# Fitting a minibinder to a PRD domain

This site poses a mixed chemical problem: valines and other oily side chains that favor burial lie among amides, histidines and acids that need polar partners. The target is a PRD domain-containing protein from *Vagococcus acidifermentans*, and the binder is a 94-residue helical miniprotein.

Target: MISNERRGIVDVHTQKAEILTNSPDREALEKTMSFIDGLLSEKDIKPTPVQYVVMMNHVNEMIKRSITQDRLPEFDLEMFADVSEESLGMAMQVVECIGKLSEEEGYLLSIHFETAKNN

Starting binder: PSKAEKLAILKERLVAKLKELKRLSANDPKDMKVYRDLLALVAKMLVSTNPEDAKGIVDLVEEDVKGKVKDKEVQKAIKELLEIARQIVEVLKE

The two are predicted to dock like this:
């Protein structure tokens, strides 16, 4: 019997499954996350389970925007002040992998790579 | 105000609170690590469209950062940041 104390661990796996189920393009999301897994492995970056789910959720939103062509909101540039060239480079590769996205998408995504890099 | 106007105001407040959290966290590497996780949450919240997905992410991050910060001023800023994030979730439901 699985105790209720493990609900948080199950919630991470449940959240991944729900993101995939609710994605407007699950195939694109799976392909993109496989590409990201490769980038992370190459750089020996190990996001926590929560960081990974947050990134996956963000990538799913990028895929939605690649379909709808909705614009990103204006951002405060200070949010990107500490992002390394390495993290931005990985994010730009993901933008190219998804396609039909503006360069601004790479800056926003780079935060998630930088956060995981600094574990 | 419209849903879009409410979201714009809340997102602006969220970023302002994040800047305050960065300043308060700057002198402690453990607090800076928590700041970075909340920076990633803010990045997600700025582009969120689905309230259930957004709520799920806020819940996961809140639990993940719980108990990691001892400084009461930093704790208060985190609490306020998460409250603004939850207000965004509620407006997304409209």
């Amino acid at each position: 019997m699985i105790s209720n104390e493990r609900r948080g661990i199950v919630d991470v796996h449940t959240q991944k499954a729900e993101i995939l189920t609710n994605s407007p393009d699950r195939e694109a999301l799976e392909k993109t996350m496989s590409f990201i897994d490769g980038l992370l492995s190459e750089k020996d970056i190990k996001p926590t389970p929560v960081q990974y789910v947050v990134m996956m959720n963000h990538v799913n939103e990028m895929i939605k925007r690649s379909i709808t062509q909705d614009r990103l909101p204006e951002f405060d540039l200070e949010m990107f002040a500490d992002v390394s060239e390495e993290s931005l480079g990985m994010a730009m590769q993901v933008v190219e992998c998804i396609g039909k996205l503006s360069e601004e998408e790479g800056y926003l995504l780079s935060i998630h790579f930088e956060t995981a890099k600094n574990n | 105000p419209s849903k879009a106007e409410k979201l714009a105001i809340l997102k602006e407040r969220l970023v302002a609170k994040l800047k305050e959290l960065k300043r308060l966290s700057a002198n402690d590497p453990k607090d800076m690590k928590v700041y970075r996780d909340l920076l990633a949450l803010v990045a997600k919240m700025l582009v969120s469209t689905n309230p259930e997905d957004a709520k799920g992410i806020v819940d996961l991050v809140e639990e993940d950062v719980k108990g990691k910060v001892k400084d009461k001023e930093v704790q208060k800023a985190i609490k306020e940041l998460l409250e603004i994030a939850r207000q965004i979730v509620e407006v997304l439901k409209e």

All structures and binding changes here are computational predictions, not observations. Each mutant is compared with the baseline, the best design so far. Substitutions are always in the binder, and the residues they contact are the target's.

## 1. Positions 19, 43, 46 and 60

Do tyrosine in place of Lys19, serine in place of Ala43, and methionine in place of both Leu46 and Leu60 improve affinity?

Result: No, predicted affinity drops. Tyr19 trades salt bridges to Asp76 and Glu78 for hydrogen bonds and packing. Ser43 bonds to Leu108's backbone, and Met60 adds contact with Val12. Met46, however, loses the packing on Phe75 and Met79, a plausible cost.

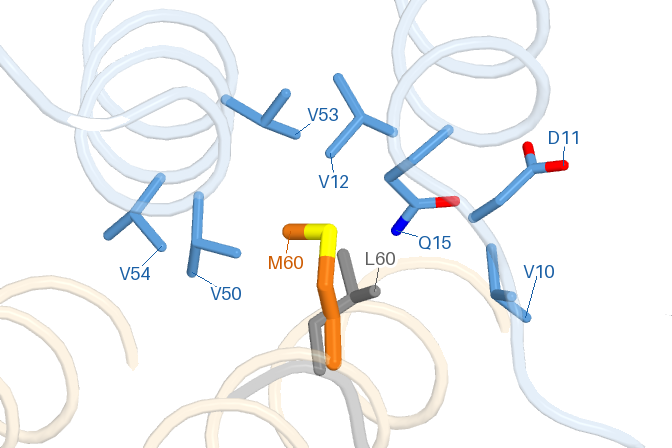
Methionine in place of Leu60 near Val12, Gln15, Val50 and Val53, with the old side chain gray, the new one orange and target residues blue. Dashes in these pictures mark polar contacts in a single prediction; the description keeps to bonds found in a majority of the models.

## 2. Positions 48 and 63

What consequence do alanine in place of Ser48 and asparagine in place of Glu63 have for binding?

Result: Predicted binding becomes stronger, and this mutant becomes the baseline. Ser48 only grazed Glu61, and neither new residue has a steady partner, so contacts do not explain the gain.

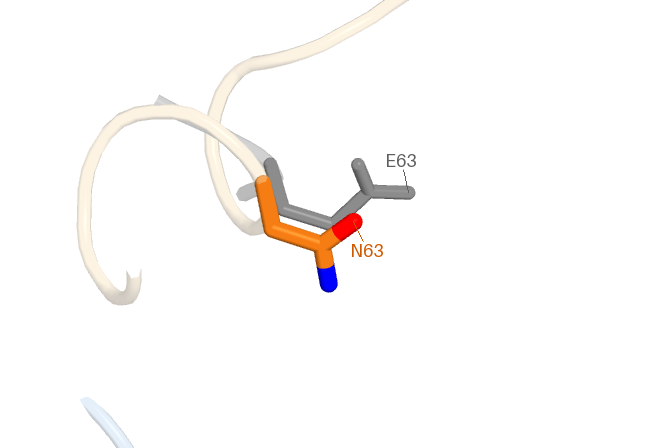
Asparagine in place of Glu63, with no target residue close enough to draw.

## 3. Positions 36, 37, 59 and 60

Is binding better with glutamate in place of both Arg36 and Asp37, alanine in place of Asp59 and isoleucine in place of Leu60?

Result: No, it is predicted to be far worse, with no reliable binding arrangement. The original residues contacted Thr115, Asn118, Gln51 and a valine cluster including Val10 and Val50. No single substitution can be blamed.

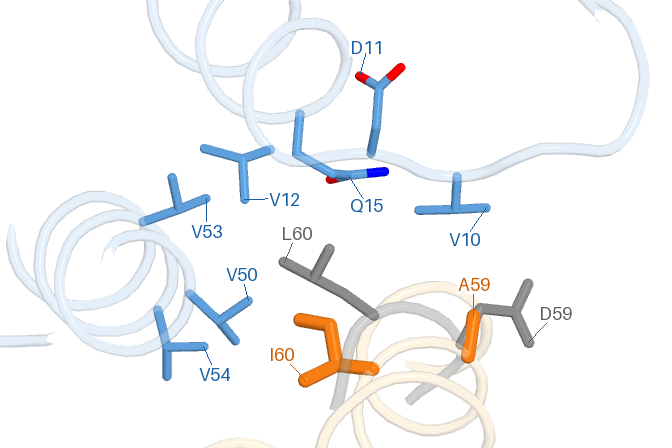
Isoleucine in place of Leu60 and alanine in place of Asp59, overlaid on the baseline's pose near Val10, Val12 and Val50.

## 4. Positions 19, 22, 39 and 46

Does affinity improve with leucine in place of Lys19, aspartate in place of Lys22, lysine in place of Leu39 and alanine in place of Leu46?

Result: No, predicted affinity drops sharply, and the binder's placement is uncertain. The original lysines paired with Asp76, Glu78 and Asp82, while the leucines covered Phe75, Met79 and Ile111. Giving up both charge pairing and hydrophobic packing probably undermines this side of the interface.

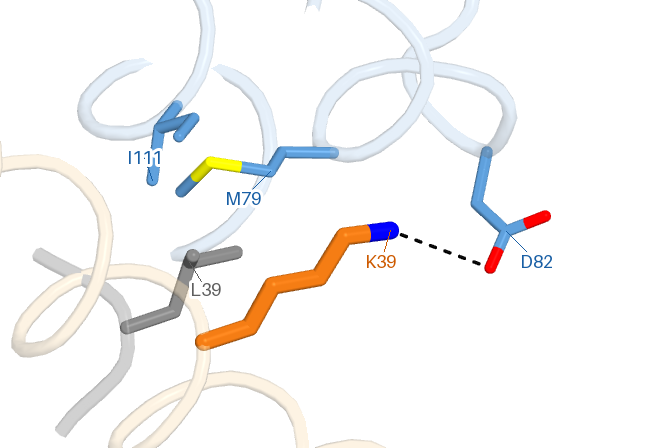
Lysine in place of Leu39 near Met79, Asp82 and Ile111.

## 5. Positions 33 and 53

How do alanine in place of Lys33 and asparagine in place of Asp53 affect binding?

Result: Predicted binding weakens. Ala33 loses the packing on Asn119. Asn53 removes a like charge near Glu61, but only brushes Asn57, which aspartate hydrogen-bonded. Either loss could contribute.

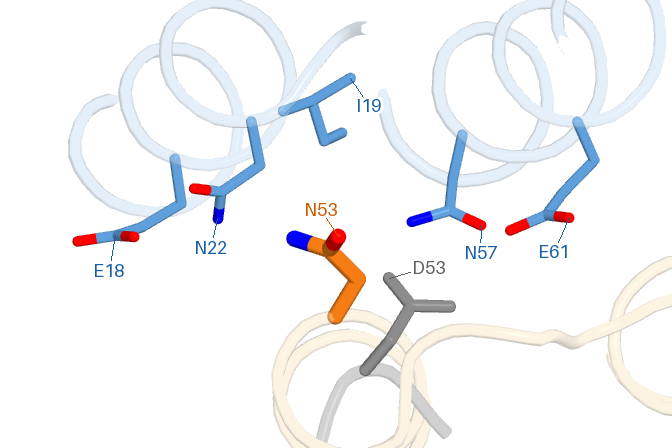
Asparagine in place of Asp53 near Asn22, Asn57 and Glu61.

## 6. Positions 39 and 60

Is binding better with glycine in place of Leu39 and phenylalanine in place of Leu60, or not?

Result: It is predicted to be much worse. Gly39 gives up Ile111 and hardly reaches Met79, while Phe60 loses the whole valine cluster. The binder's Arg36 and Leu46 also lose contacts. Glycine may loosen the helix, and the ring may fit poorly where leucine sat.

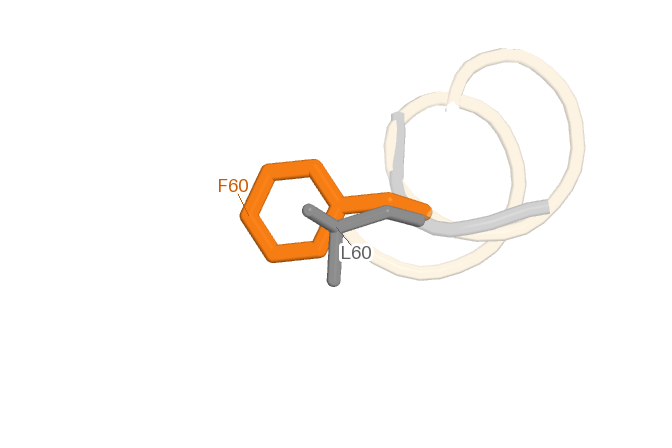
Phenylalanine in place of Leu60, with the old binder overlaid on the new pose and no target residue close enough to draw.

## 7. Positions 33 and 64

Can asparagine in place of Lys33 and arginine in place of Asp64 raise affinity?

Result: No, predicted affinity falls steeply, and no dependable pose emerges. Lys33 rested on Asn119 and Asp64 on Val50, modest contacts that do not readily explain so large a change.

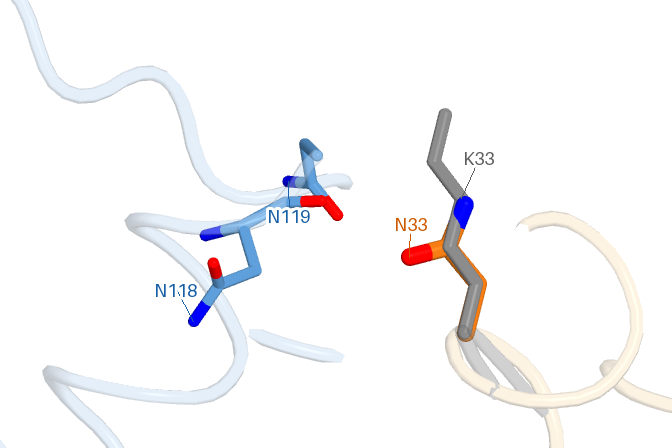
Asparagine in place of Lys33, overlaid on the baseline's pose near Asn118 and Asn119.

## 8. Positions 37 and 44

What do proline in place of Asp37 and serine in place of Lys44 do to binding?

Result: Predicted binding strengthens, making this the baseline. Pro37 gives up a hydrogen bond to Gln51 and grazes Thr115. Ser44 exchanges lysine's contact with Asn57 for hydrogen bonds to His112 and Val54's backbone. The binder's Val47 gains Arg65, and its Thr49 engages Glu61 more fully, suggesting that the pair lets this helix seat better.

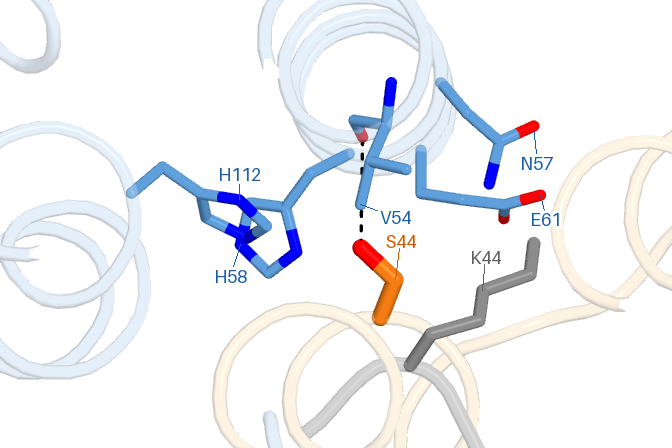
Serine in place of Lys44 near Val54, Asn57 and His112.

## 9. Positions 53 and 57

Is binding better with asparagine in place of Asp53 and serine in place of Ile57?

Result: Not better; predicted binding is essentially unchanged. Asn53 keeps Ile19 but loses hydrogen bonds to Gln15 and Asn22. Ser57 only skims Val54 and Asn57, where isoleucine packed. The binder's Ser44 loses its hydrogen bonds, while its Leu60 gains Val50, perhaps compensating.

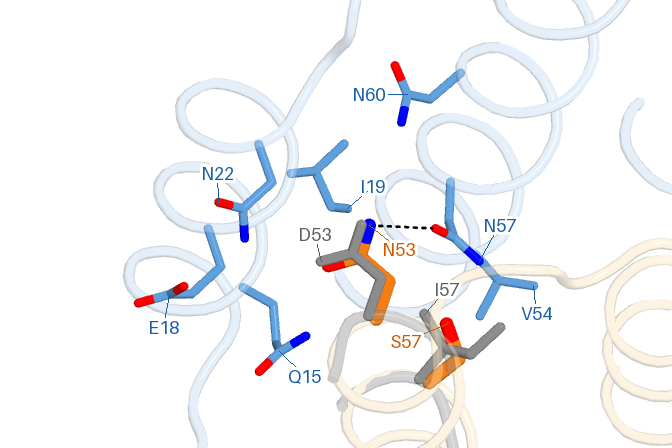
Asparagine in place of Asp53 and serine in place of Ile57 near Gln15, Ile19 and Asn57.

## 10. Positions 19 and 86

Do tyrosine in place of Lys19 and glutamate in place of Arg86 improve affinity?

Result: No, predicted affinity is about steady. Tyr19 again replaces salt bridges with packing and hydrogen bonds to Asp76 and Met79's backbone, apparently an even trade. Position 86 has no steady partner either way. This suggests that mutant 1 suffered from its other substitutions.

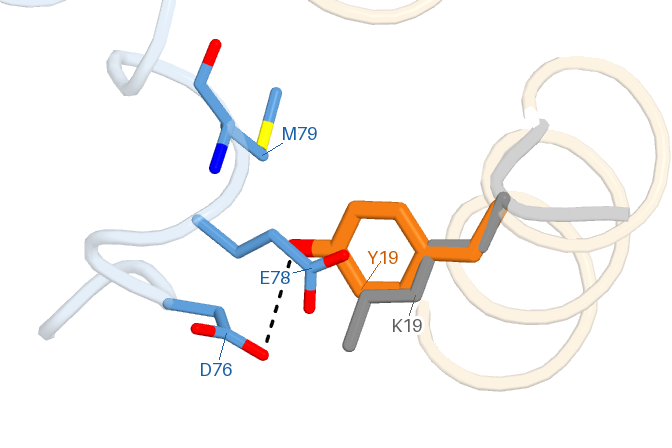
Tyrosine in place of Lys19 near Asp76, Glu78 and Met79.

## 11. Positions 36, 43, 47 and 49

What follows from leucine in place of Arg36, aspartate in place of Ala43, isoleucine in place of Val47 and tyrosine in place of Thr49?

Result: Predicted binding becomes weaker. Leu36 loses the backbone hydrogen bond to Thr115, Ile47 leaves Arg65 and Leu108, and Tyr49 loses hydrogen bonds to Glu61 and Lys64. Asp43 bonds to His58 and His112 but abandons Leu108 and Ile111; a charge probably suits that oily spot poorly.

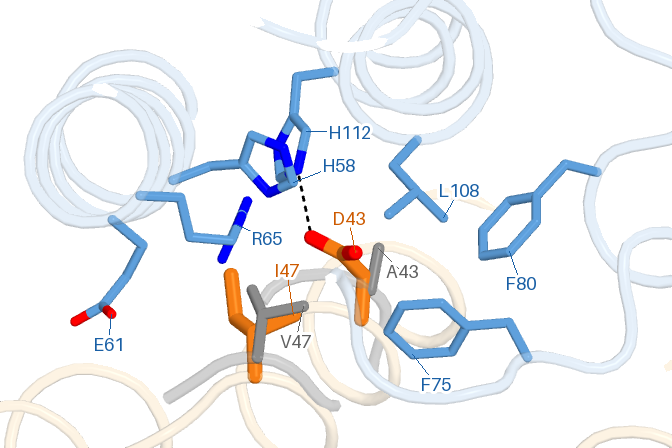
Isoleucine in place of Val47 and aspartate in place of Ala43 near His58, Glu61, Leu108 and His112.

## 12. Positions 15, 36, 40 and 53

Is binding better with isoleucine in place of Val15, lysine in place of Arg36, leucine in place of Ala40 and asparagine in place of Asp53?

Result: No, the prediction is about the same. Ile15 remains peripheral, and Lys36 bonds to Asn118's backbone instead of Thr115's. Leu40 extends its packing to Ile111 and His112, while Asn53 keeps Asn22 but drops Gln15. The binder's Ser44 loses its hydrogen bonds, so gains and losses may cancel.

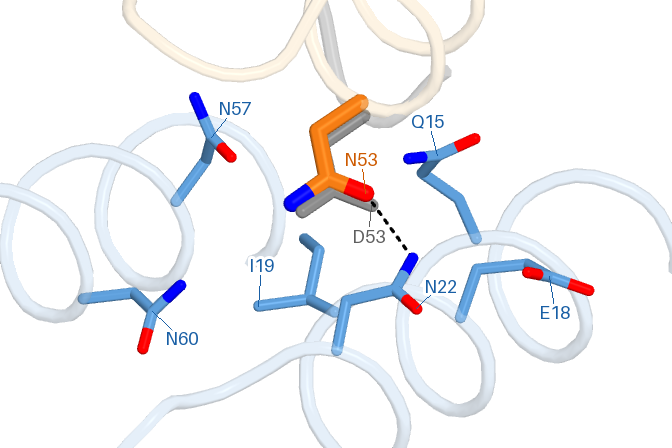
Asparagine in place of Asp53 near Gln15, Ile19 and Asn22.

## 13. Positions 39, 44, 53 and 57

Does affinity improve with alanine in place of Leu39, leucine in place of Ser44, asparagine in place of Asp53 and serine in place of Ile57?

Result: Yes, predicted affinity improves, and all four enter the baseline. Ala39 eases off Ile111, and Leu44 swaps serine's hydrogen bonds for packing on Asn57 and His58. Asn53 and Ser57 now both hydrogen-bond to Gln15 and Asn57. That pair alone was neutral in mutant 9, so the substitutions at 39 and 44 seem to make the difference, perhaps by reseating the helices.

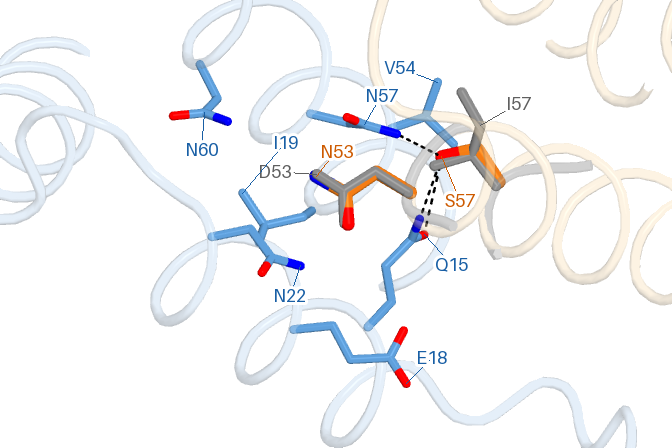
Asparagine in place of Asp53 and serine in place of Ile57 near Gln15, Ile19 and Asn57.

## 14. Positions 15, 46, 60 and 64

How does binding respond to leucine in place of Val15, asparagine in place of Leu46, tyrosine in place of Leu60 and glutamate in place of Asp64?

Result: Predicted binding becomes much weaker. Leu15 keeps Met79, but polar Asn46 loses it and scarcely meets Phe75. Tyr60 leaves Val10, Asp11 and Val12, and Glu64 loosens on Val50. Disturbing two hydrophobic patches together is the likely cause.

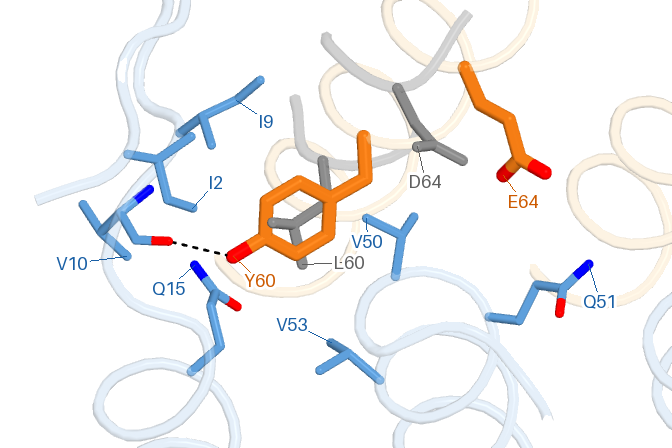
Tyrosine in place of Leu60 and glutamate in place of Asp64 near Val10, Gln15, Val50 and Gln51.

## 15. Positions 59 and 63

Is binding better with serine in place of Asp59 and leucine in place of Asn63?

Result: Not better; the prediction barely moves. Ser59 preserves the packing on Val10, and position 63 still has no steady partner. The binder's Ser57 loses its bond to Gln15 at little apparent cost.

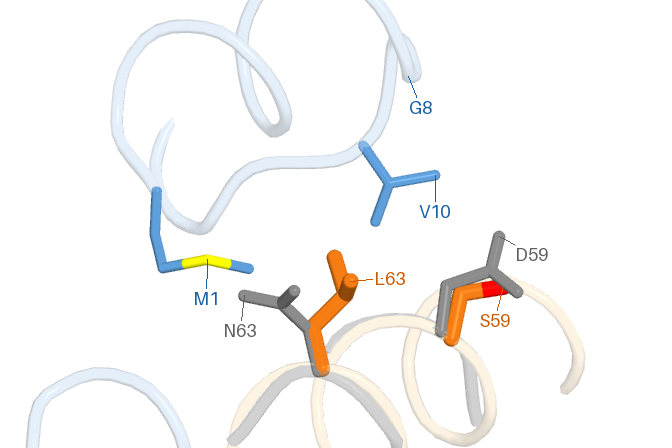
Serine in place of Asp59 and leucine in place of Asn63 near Met1, Gly8 and Val10.

## 16. Positions 36, 53, 54 and 60

Does affinity improve with glutamate in place of both Arg36 and Leu60, valine in place of Asn53 and leucine in place of Ala54?

Result: No, predicted affinity drops greatly. Glu36 keeps arginine's contacts and adds a hydrogen bond to Asn118. Val53, however, loses the bonds to Gln15 and Asn57, Leu54 finds no partner, and Glu60 retains only Val50. A charge among the valines is probably costly.

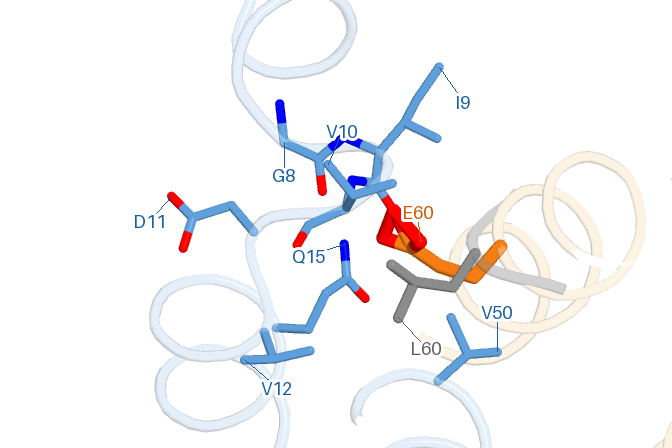
Glutamate in place of Leu60 near Val10, Val12, Gln15 and Val50.

## What this target wants

The best design is mutant 13, which also carries Ala48 and Asn63 from mutant 2 and Pro37 from mutant 8. It is predicted to bind far better than the start, with a confidently modelled interface.

Final binder: PSKAEKLAILKERLVAKLKELKRLSANDPKDMKVYRPLAALVALMLVATNPENAKGSVDLVENDVKGKVKDKEVQKAIKELLEIARQIVEVLKE

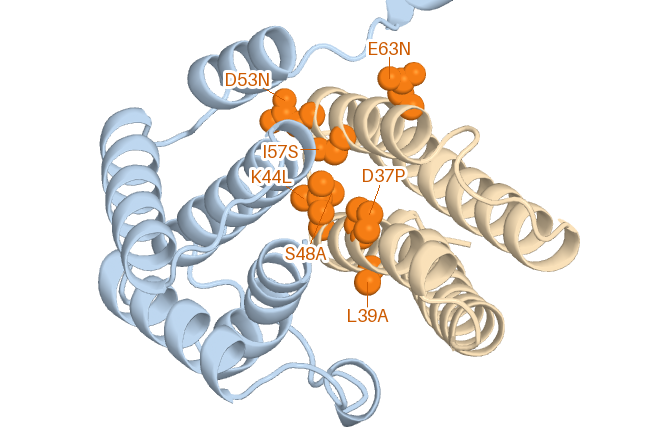
The final complex, with the target pale blue, the binder pale orange and side chains that differ from the start as orange spheres.

The predictions favor leucine at binder position 46, against Phe75 and Met79, and at 60, against Val10, Val12 and Val50. Every mutant replacing either fares worse, though always alongside other substitutions.

Along the binder's second helix, they favor small Ala43 against Ile111, Leu44 against Asn57 and His58, and Val47 against Glu61, Arg65 and Leu72, with Ala39 as part of that combination.

Polar binder residues complete the modelled fit. Lys19 and Lys22 face the acidic patch, although tyrosine is tolerated at 19. Arg36 meets Thr115, Thr49 bonds to Glu61 and Lys64, and Asn53 and Ser57 share Gln15 and Asn57.

The predictions argue against charges at 39, 43 or 60, aromatic rings at 60, glycine at 39, and small or polar residues at 46.